Scientist: How does a binder grip a surface where greasy isoleucine and leucine side chains lie beside charged glutamates? That is the problem posed by this site on a DUF1858 domain-containing protein from Actinomycetota.

The target sequence is: MARFTREMSIFEALAAHPGAREVFERHGMACSLCIGAQSETIEAGAILHQVDPDEVVAELNRLPEPGAGGEEGDARAEGGARGPR

The starting design, a 92-residue minibinder, is: SNFMSEREVERKIRIIAKNLGLSERETEEVRRVAKSEDFYNLALRLYRQGIDGYMIVKRRVRRAFPHLSYKVIKALAILMVMMIRAGMRANQ

Structure prediction before any mutation:
Amino acid sequence: MARFTREMSIFEALAAHPGAREVFERHGMACSLCIGAQSETIEAGAILHQVDPDEVVAELNRLPEPGAGGEEGDARAEGGARGPR
Amino acid sequence: SNFMSEREVERKIRIIAKNLGLSERETEEVRRVAKSEDFYNLALRLYRQGIDGYMIVKRRVRRAFPHLSYKVIKALAILMVMMIRAGMRANQ
Repeated sequence: MARFTREMSIFEALAAHPGAREVFERHGMACSLCIGAQSETIEAGAILHQVDPDEVVAELNRLPEPGAGGEEGDARAEGGARGPR
Repeated sequence: SNFMSEREVERKIRIIAKNLGLSERETEEVRRVAKSEDFYNLALRLYRQGIDGYMIVKRRVRRAFPHLSYKVIKALAILMVMMIRAGMRANQ
């Protein structure tokens, strides 16, 4: 099941995975990373930078899961923040 | 002030339509609204307020054009952000 979607905000993606920042930067979306309360979705950010949103999302979903091995720092979404509670 | 030429607007609409999967009818709706004074005046108002964030712009576009589909609203919001940011760069 996909962990990242086109409709997810860039802010949520950055919070969900430490590797997400580099993915966005490699796609030329570094300017979108400075958005605070006005976060854009991955879809919008990609299109604003003339990048295919599906390519960005595919690369994000290839990132290793952040909780594998249990060495991540503060657990941002350990209980499945977007899943059922 | 003029954010983009008509030729640039059309080019951006085509990119947006492709990446959002808009139908031909939806794309024509985007063209129609993009030429309207209401769309331009909203863009100018947000530009003057320093607002260029997609989520805020989308909310404002949805309020101004409440009967358009969600895909068309997304397309217009992306276009408006492009226009506002182009205006900000021209005034740096």

Colleague: It has to cover the nonpolar patch, the target's A44, I47 and L48, while accommodating the nearby acids E40 and E43. Every structure and verdict on binding here comes from computation, not measurement.

Scientist: The first candidate is R85Y, in the binder's fifth helix. R85 forms a salt bridge with the target's E40. What happens?

Colleague: Predicted affinity decreases, so the starting design stays. Tyrosine only grazes E40, and the loss of the charge pair is the likely cost.

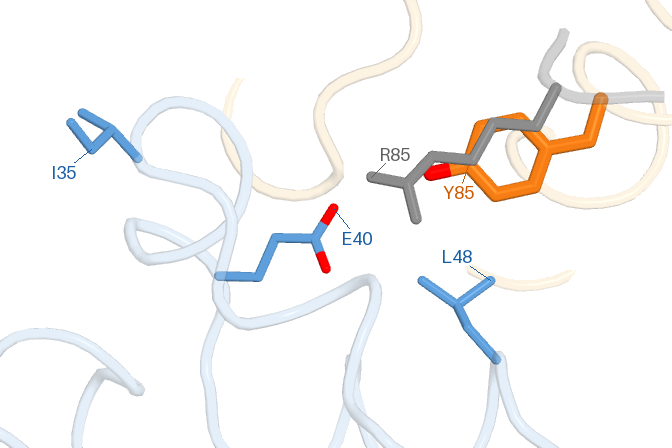
R85Y is shown near the target's I35, E40 and L48, with the old side chain gray, the new one orange and target residues blue. Here and below, any dashes link polar atoms that lie close in one sampled model; the text goes by what most predictions agree on, which may be fewer bonds.

Scientist: What about K71R, in the same binder helix? K71 has no lasting contact with the target.

Colleague: Predicted affinity is about the same, and the change is not kept. Arginine finds no steady partner either, so this swap of positive side chains seems to fall outside the interface.

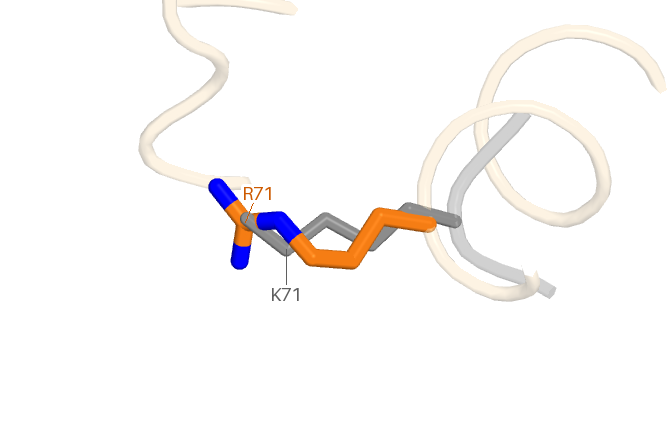
K71R is shown with no target residue close enough to draw.

Scientist: In the binder's first helix, I15 rests against the target's Q50. How does I15G fare?

Colleague: It leaves predicted affinity essentially level, and I15 stays. Glycine has no side chain and loses the Q50 contact, which suggests that this contact contributes little.

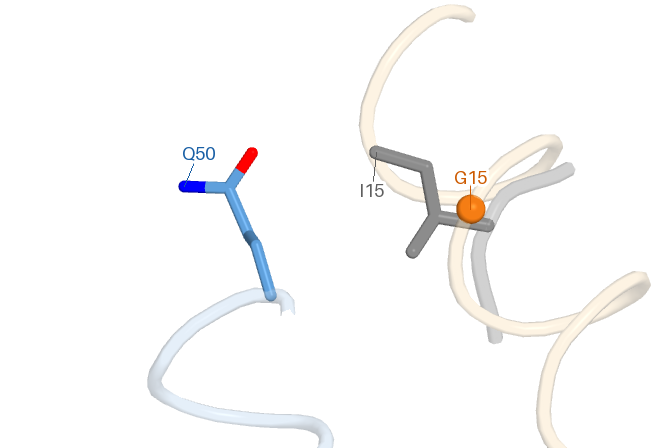
I15G is shown beside the target's Q50.

Scientist: G53 sits in a binder loop, with no steady hold on the target. What does G53L do?

Colleague: The complex is predicted to be about as stable as before, so it is set aside. Leucine reaches the target's G36, but the binder's I78 loses touch with A44. The gain and loss may cancel.

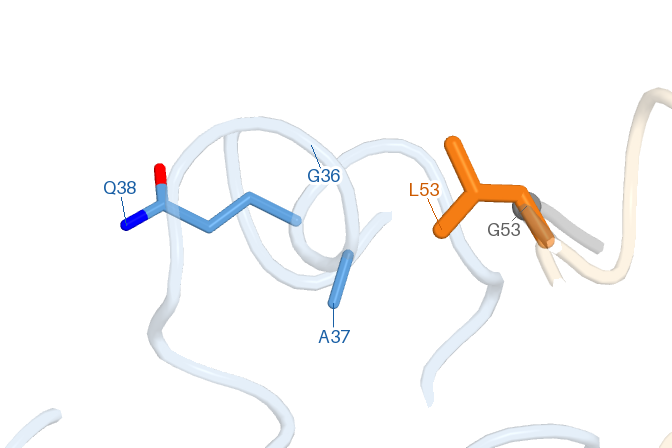
G53L is shown near the target's G36, A37 and Q38.

Scientist: Now N19Q with I56L. The binder's N19, in the first helix, lies against the target's I47 and P53, and its backbone hydrogen-bonds to R6. I56, in the fourth helix, makes no regular contact.

Colleague: Together they are predicted to destabilize the complex, and neither is kept. Glutamine has the same partners as asparagine, and L56 still has none. The contacts don't explain the decline, and neither change can be singled out.

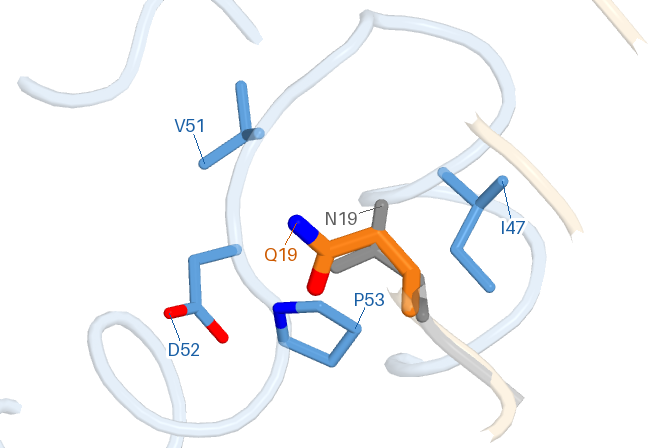
N19Q is shown among the target's I47, V51, D52 and P53.

Scientist: The binder's I78, in the fifth helix, nestles against the target's A44, I47 and L48. What about I78T?

Colleague: Predicted affinity decreases sharply, and the candidate cannot be placed on the target with confidence. Threonine is smaller and carries a hydroxyl, so it probably covers this greasy patch poorly. I78 remains.

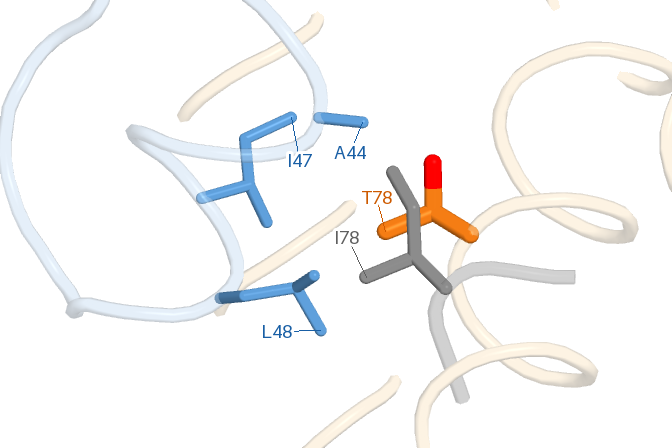
I78T is shown with the target's A44, I47 and L48.

Scientist: Y54, in the binder's fourth helix, leans on the target's E40 and A44. How does Y54K turn out?

Colleague: That is predicted to destabilize the complex greatly, leaving no reliable binding arrangement. Lysine could in principle pair with E40, but a thin, flexible chain presumably cannot replace the ring's broad packing surface. Y54 stays.

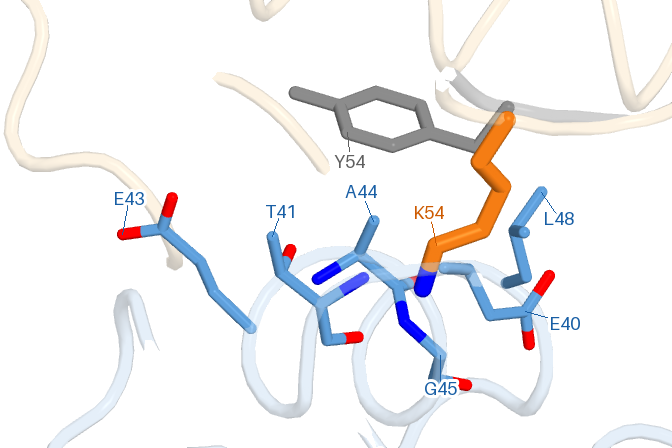
Y54K, overlaid on the earlier design's pose, is shown with the target's E40, T41, E43, A44, G45 and L48.

Scientist: And K74E? The binder's K74, in the fifth helix, makes a salt bridge to the target's E43.

Colleague: There is a large decrease in predicted affinity, with no dependable docked structure, so the lysine is retained. Reversing the charge likely turns attraction to E43 into repulsion.

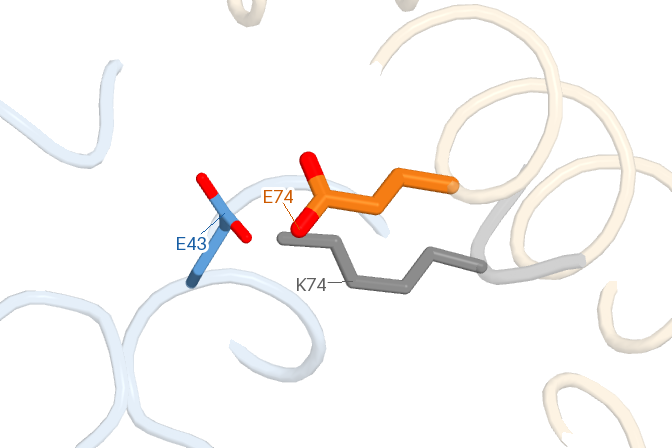
K74E is shown next to the target's E43.

Scientist: Suppose the binder takes I15T and R85Y together, altering the residues that touch the target's Q50 and pair with its E40.

Colleague: The pair is predicted to destabilize the complex severely, and its placement becomes uncertain. R85Y alone does less harm, so threonine may add to the loss of the salt bridge. Since glycine is tolerated at 15, lost Q50 packing alone is a poor explanation. Both changes are dropped.

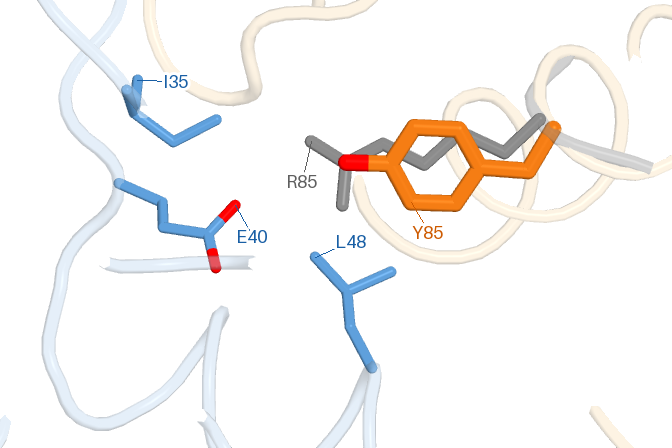
R85Y, overlaid on the earlier design's pose, is shown near the target's I35, E40 and L48.

Scientist: M82, in the binder's fifth helix, lies across the target's I47 and L48. What comes of M82F?

Colleague: Predicted affinity increases, making this the best design so far. Phenylalanine touches the same residues. Its broad, rigid ring may fit their nonpolar surface more snugly than flexible methionine does.

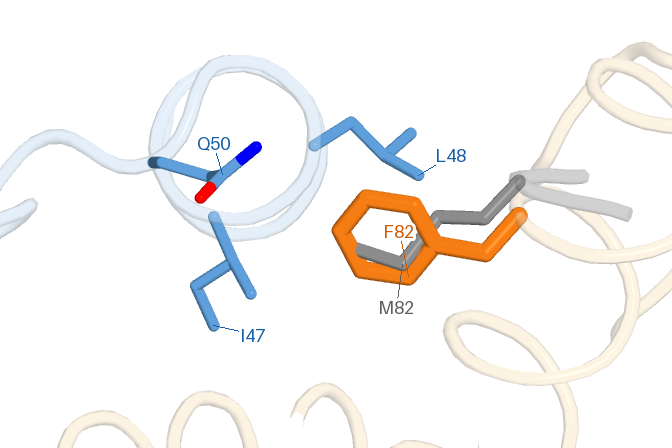
M82F is shown with the target's I47, L48 and Q50.

Scientist: With F82 in place, consider M55N in the binder's fourth helix. M55 sits against the target's S39, and their backbones share a hydrogen bond.

Colleague: This change is predicted to stabilize the complex, and it joins F82 in the best design so far. The asparagine side chain hydrogen-bonds to both the backbone and the side chain of S39, so a short amide seems well matched to this polar spot. Elsewhere, the binder's F82 trades I47 for Q50, and its I78 loses contact with A44.

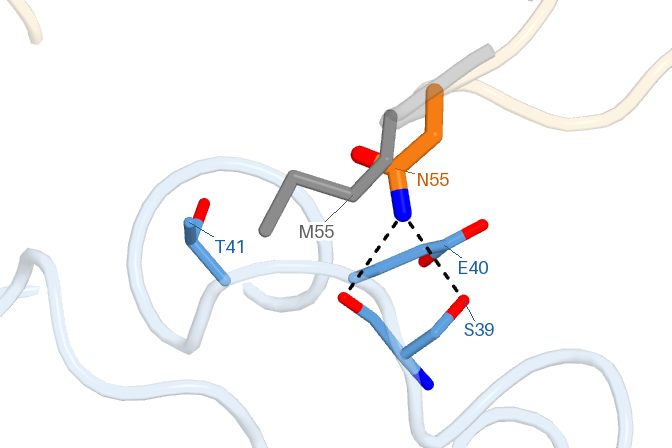
M55N is shown beside the target's S39, E40 and T41.

Scientist: On that design, what about K12Q? K12, in the binder's first helix, only brushes the target's Q50.

Colleague: Predicted affinity decreases steeply, so K12 stays. Glutamine brushes Q50 just as lightly, while the binder's F82 loses its contact there. Those small shifts hardly account for the size of the drop. Losing a positive charge near an acidic site might matter, but that is a guess.

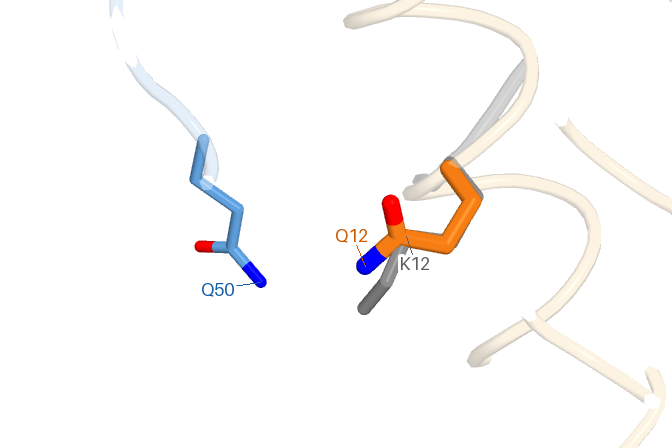
K12Q is shown near the target's Q50.

Scientist: The binder's F82 now rests on the target's L48 and Q50. How does F82R compare?

Colleague: It is predicted to destabilize the complex heavily, and no trustworthy bound arrangement emerges. Methionine and phenylalanine both offer L48 a nonpolar partner, whereas arginine probably brings a charge where it is costly to bury. F82 is kept.

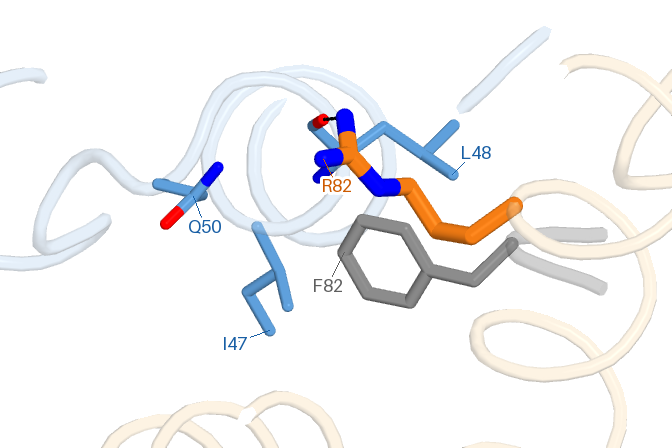
F82R is shown with the target's I47, L48 and Q50.

Scientist: Take N19F with K58R. The binder's N19 still touches the target's I47 and P53, with its backbone bonded to R6. K58, in the fourth helix, has no steady target partner.

Colleague: Predicted affinity increases, and both enter the best design so far. F19 keeps those contacts and extends to the target's V51 and D52, while R58 stays clear of the interface. Wider coverage by the ring is a plausible reason, but neither change appears alone, so the credit belongs to the pair.

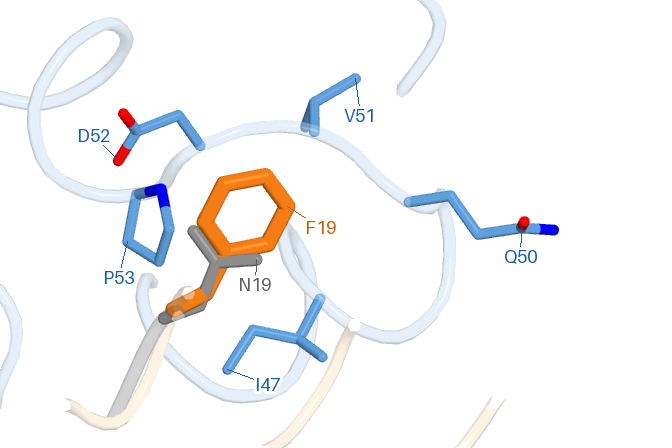
N19F is shown among the target's I47, Q50, V51, D52 and P53.

Scientist: Next door in the binder's first helix, L20 presses against the target's E43 and I47. What does L20E do?

Colleague: Predicted affinity decreases by a wide margin, so it is discarded. Glutamate holds no steady contact, and the binder's N55 loses its bond to the S39 side chain. An acid is probably unwelcome beside both negative E43 and nonpolar I47.

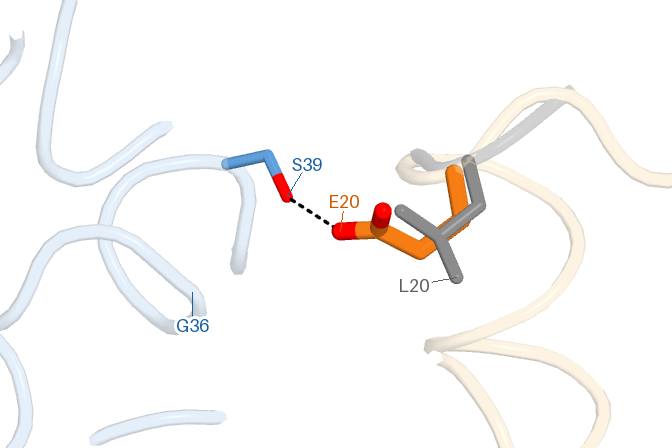
L20E is shown with the old binder overlaid on the new pose, alongside the target's G36 and S39.

Scientist: And L20Y, replacing that same leucine against the target's E43 and I47?

Colleague: It too is predicted to destabilize the complex strongly, and L20 stays. Tyrosine keeps both contacts, but the binder's I78 shifts from I47 to A44, and the backbone of its Y54 gains a hydrogen bond to E40. The bulkier ring may disturb the surrounding fit. With the glutamate result, this suggests that both size and polarity matter here.

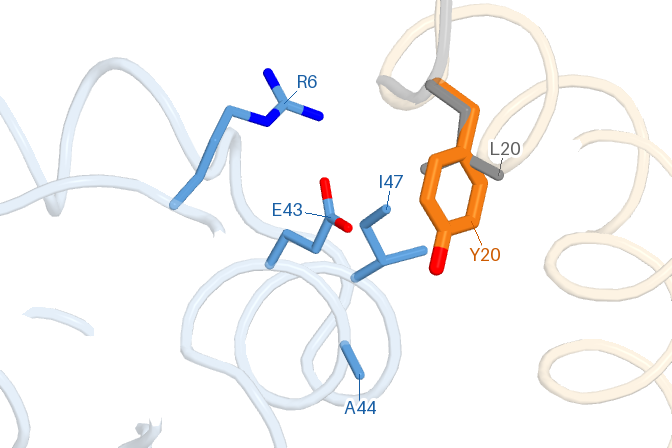
L20Y is shown with the target's R6, E43, A44 and I47.

Scientist: Which design is best overall?

Colleague: The one carrying N19F, M55N, K58R and M82F. Its predicted affinity is far above that of the start, and its interface is modelled with confidence.

Its sequence is: SNFMSEREVERKIRIIAKFLGLSERETEEVRRVAKSEDFYNLALRLYRQGIDGYNIVRRRVRRAFPHLSYKVIKALAILMVFMIRAGMRANQ

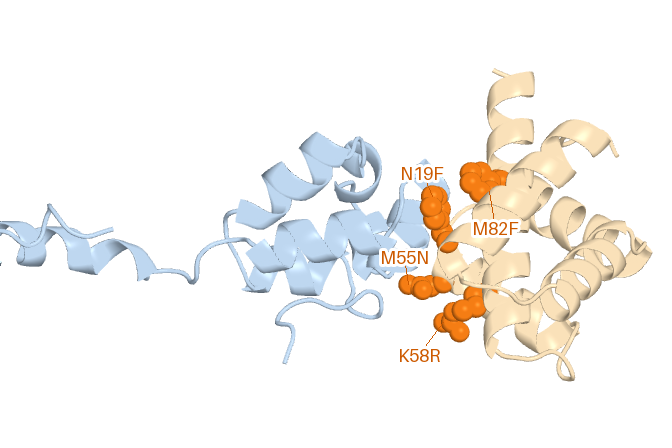
The whole final complex is shown with the target pale blue, the binder pale orange and the side chains that differ from the start as orange spheres.

Scientist: So what does this target want from a binder?

Colleague: The predictions favor nonpolar cover for the target's I47 and L48, supplied by leucine at binder position 20, isoleucine at 78 and phenylalanine at 82. The binder's V81 also touches L48, though no candidate varies it. Phenylalanine at 19, reaching toward the target's P53, is favored in combination with R58.

Around that core, they favor positive side chains at binder positions 74 and 85 for the target's E43 and E40, tyrosine at 54 against E40 and A44, and asparagine at 55 to hydrogen-bond with S39. Lysine at 12 is worth keeping, although its role is unclear.

They argue against putting charged or small polar residues on the greasy patch, placing acids near the target's E43, giving up either salt bridge or the ring at binder position 54, and crowding position 20 with tyrosine.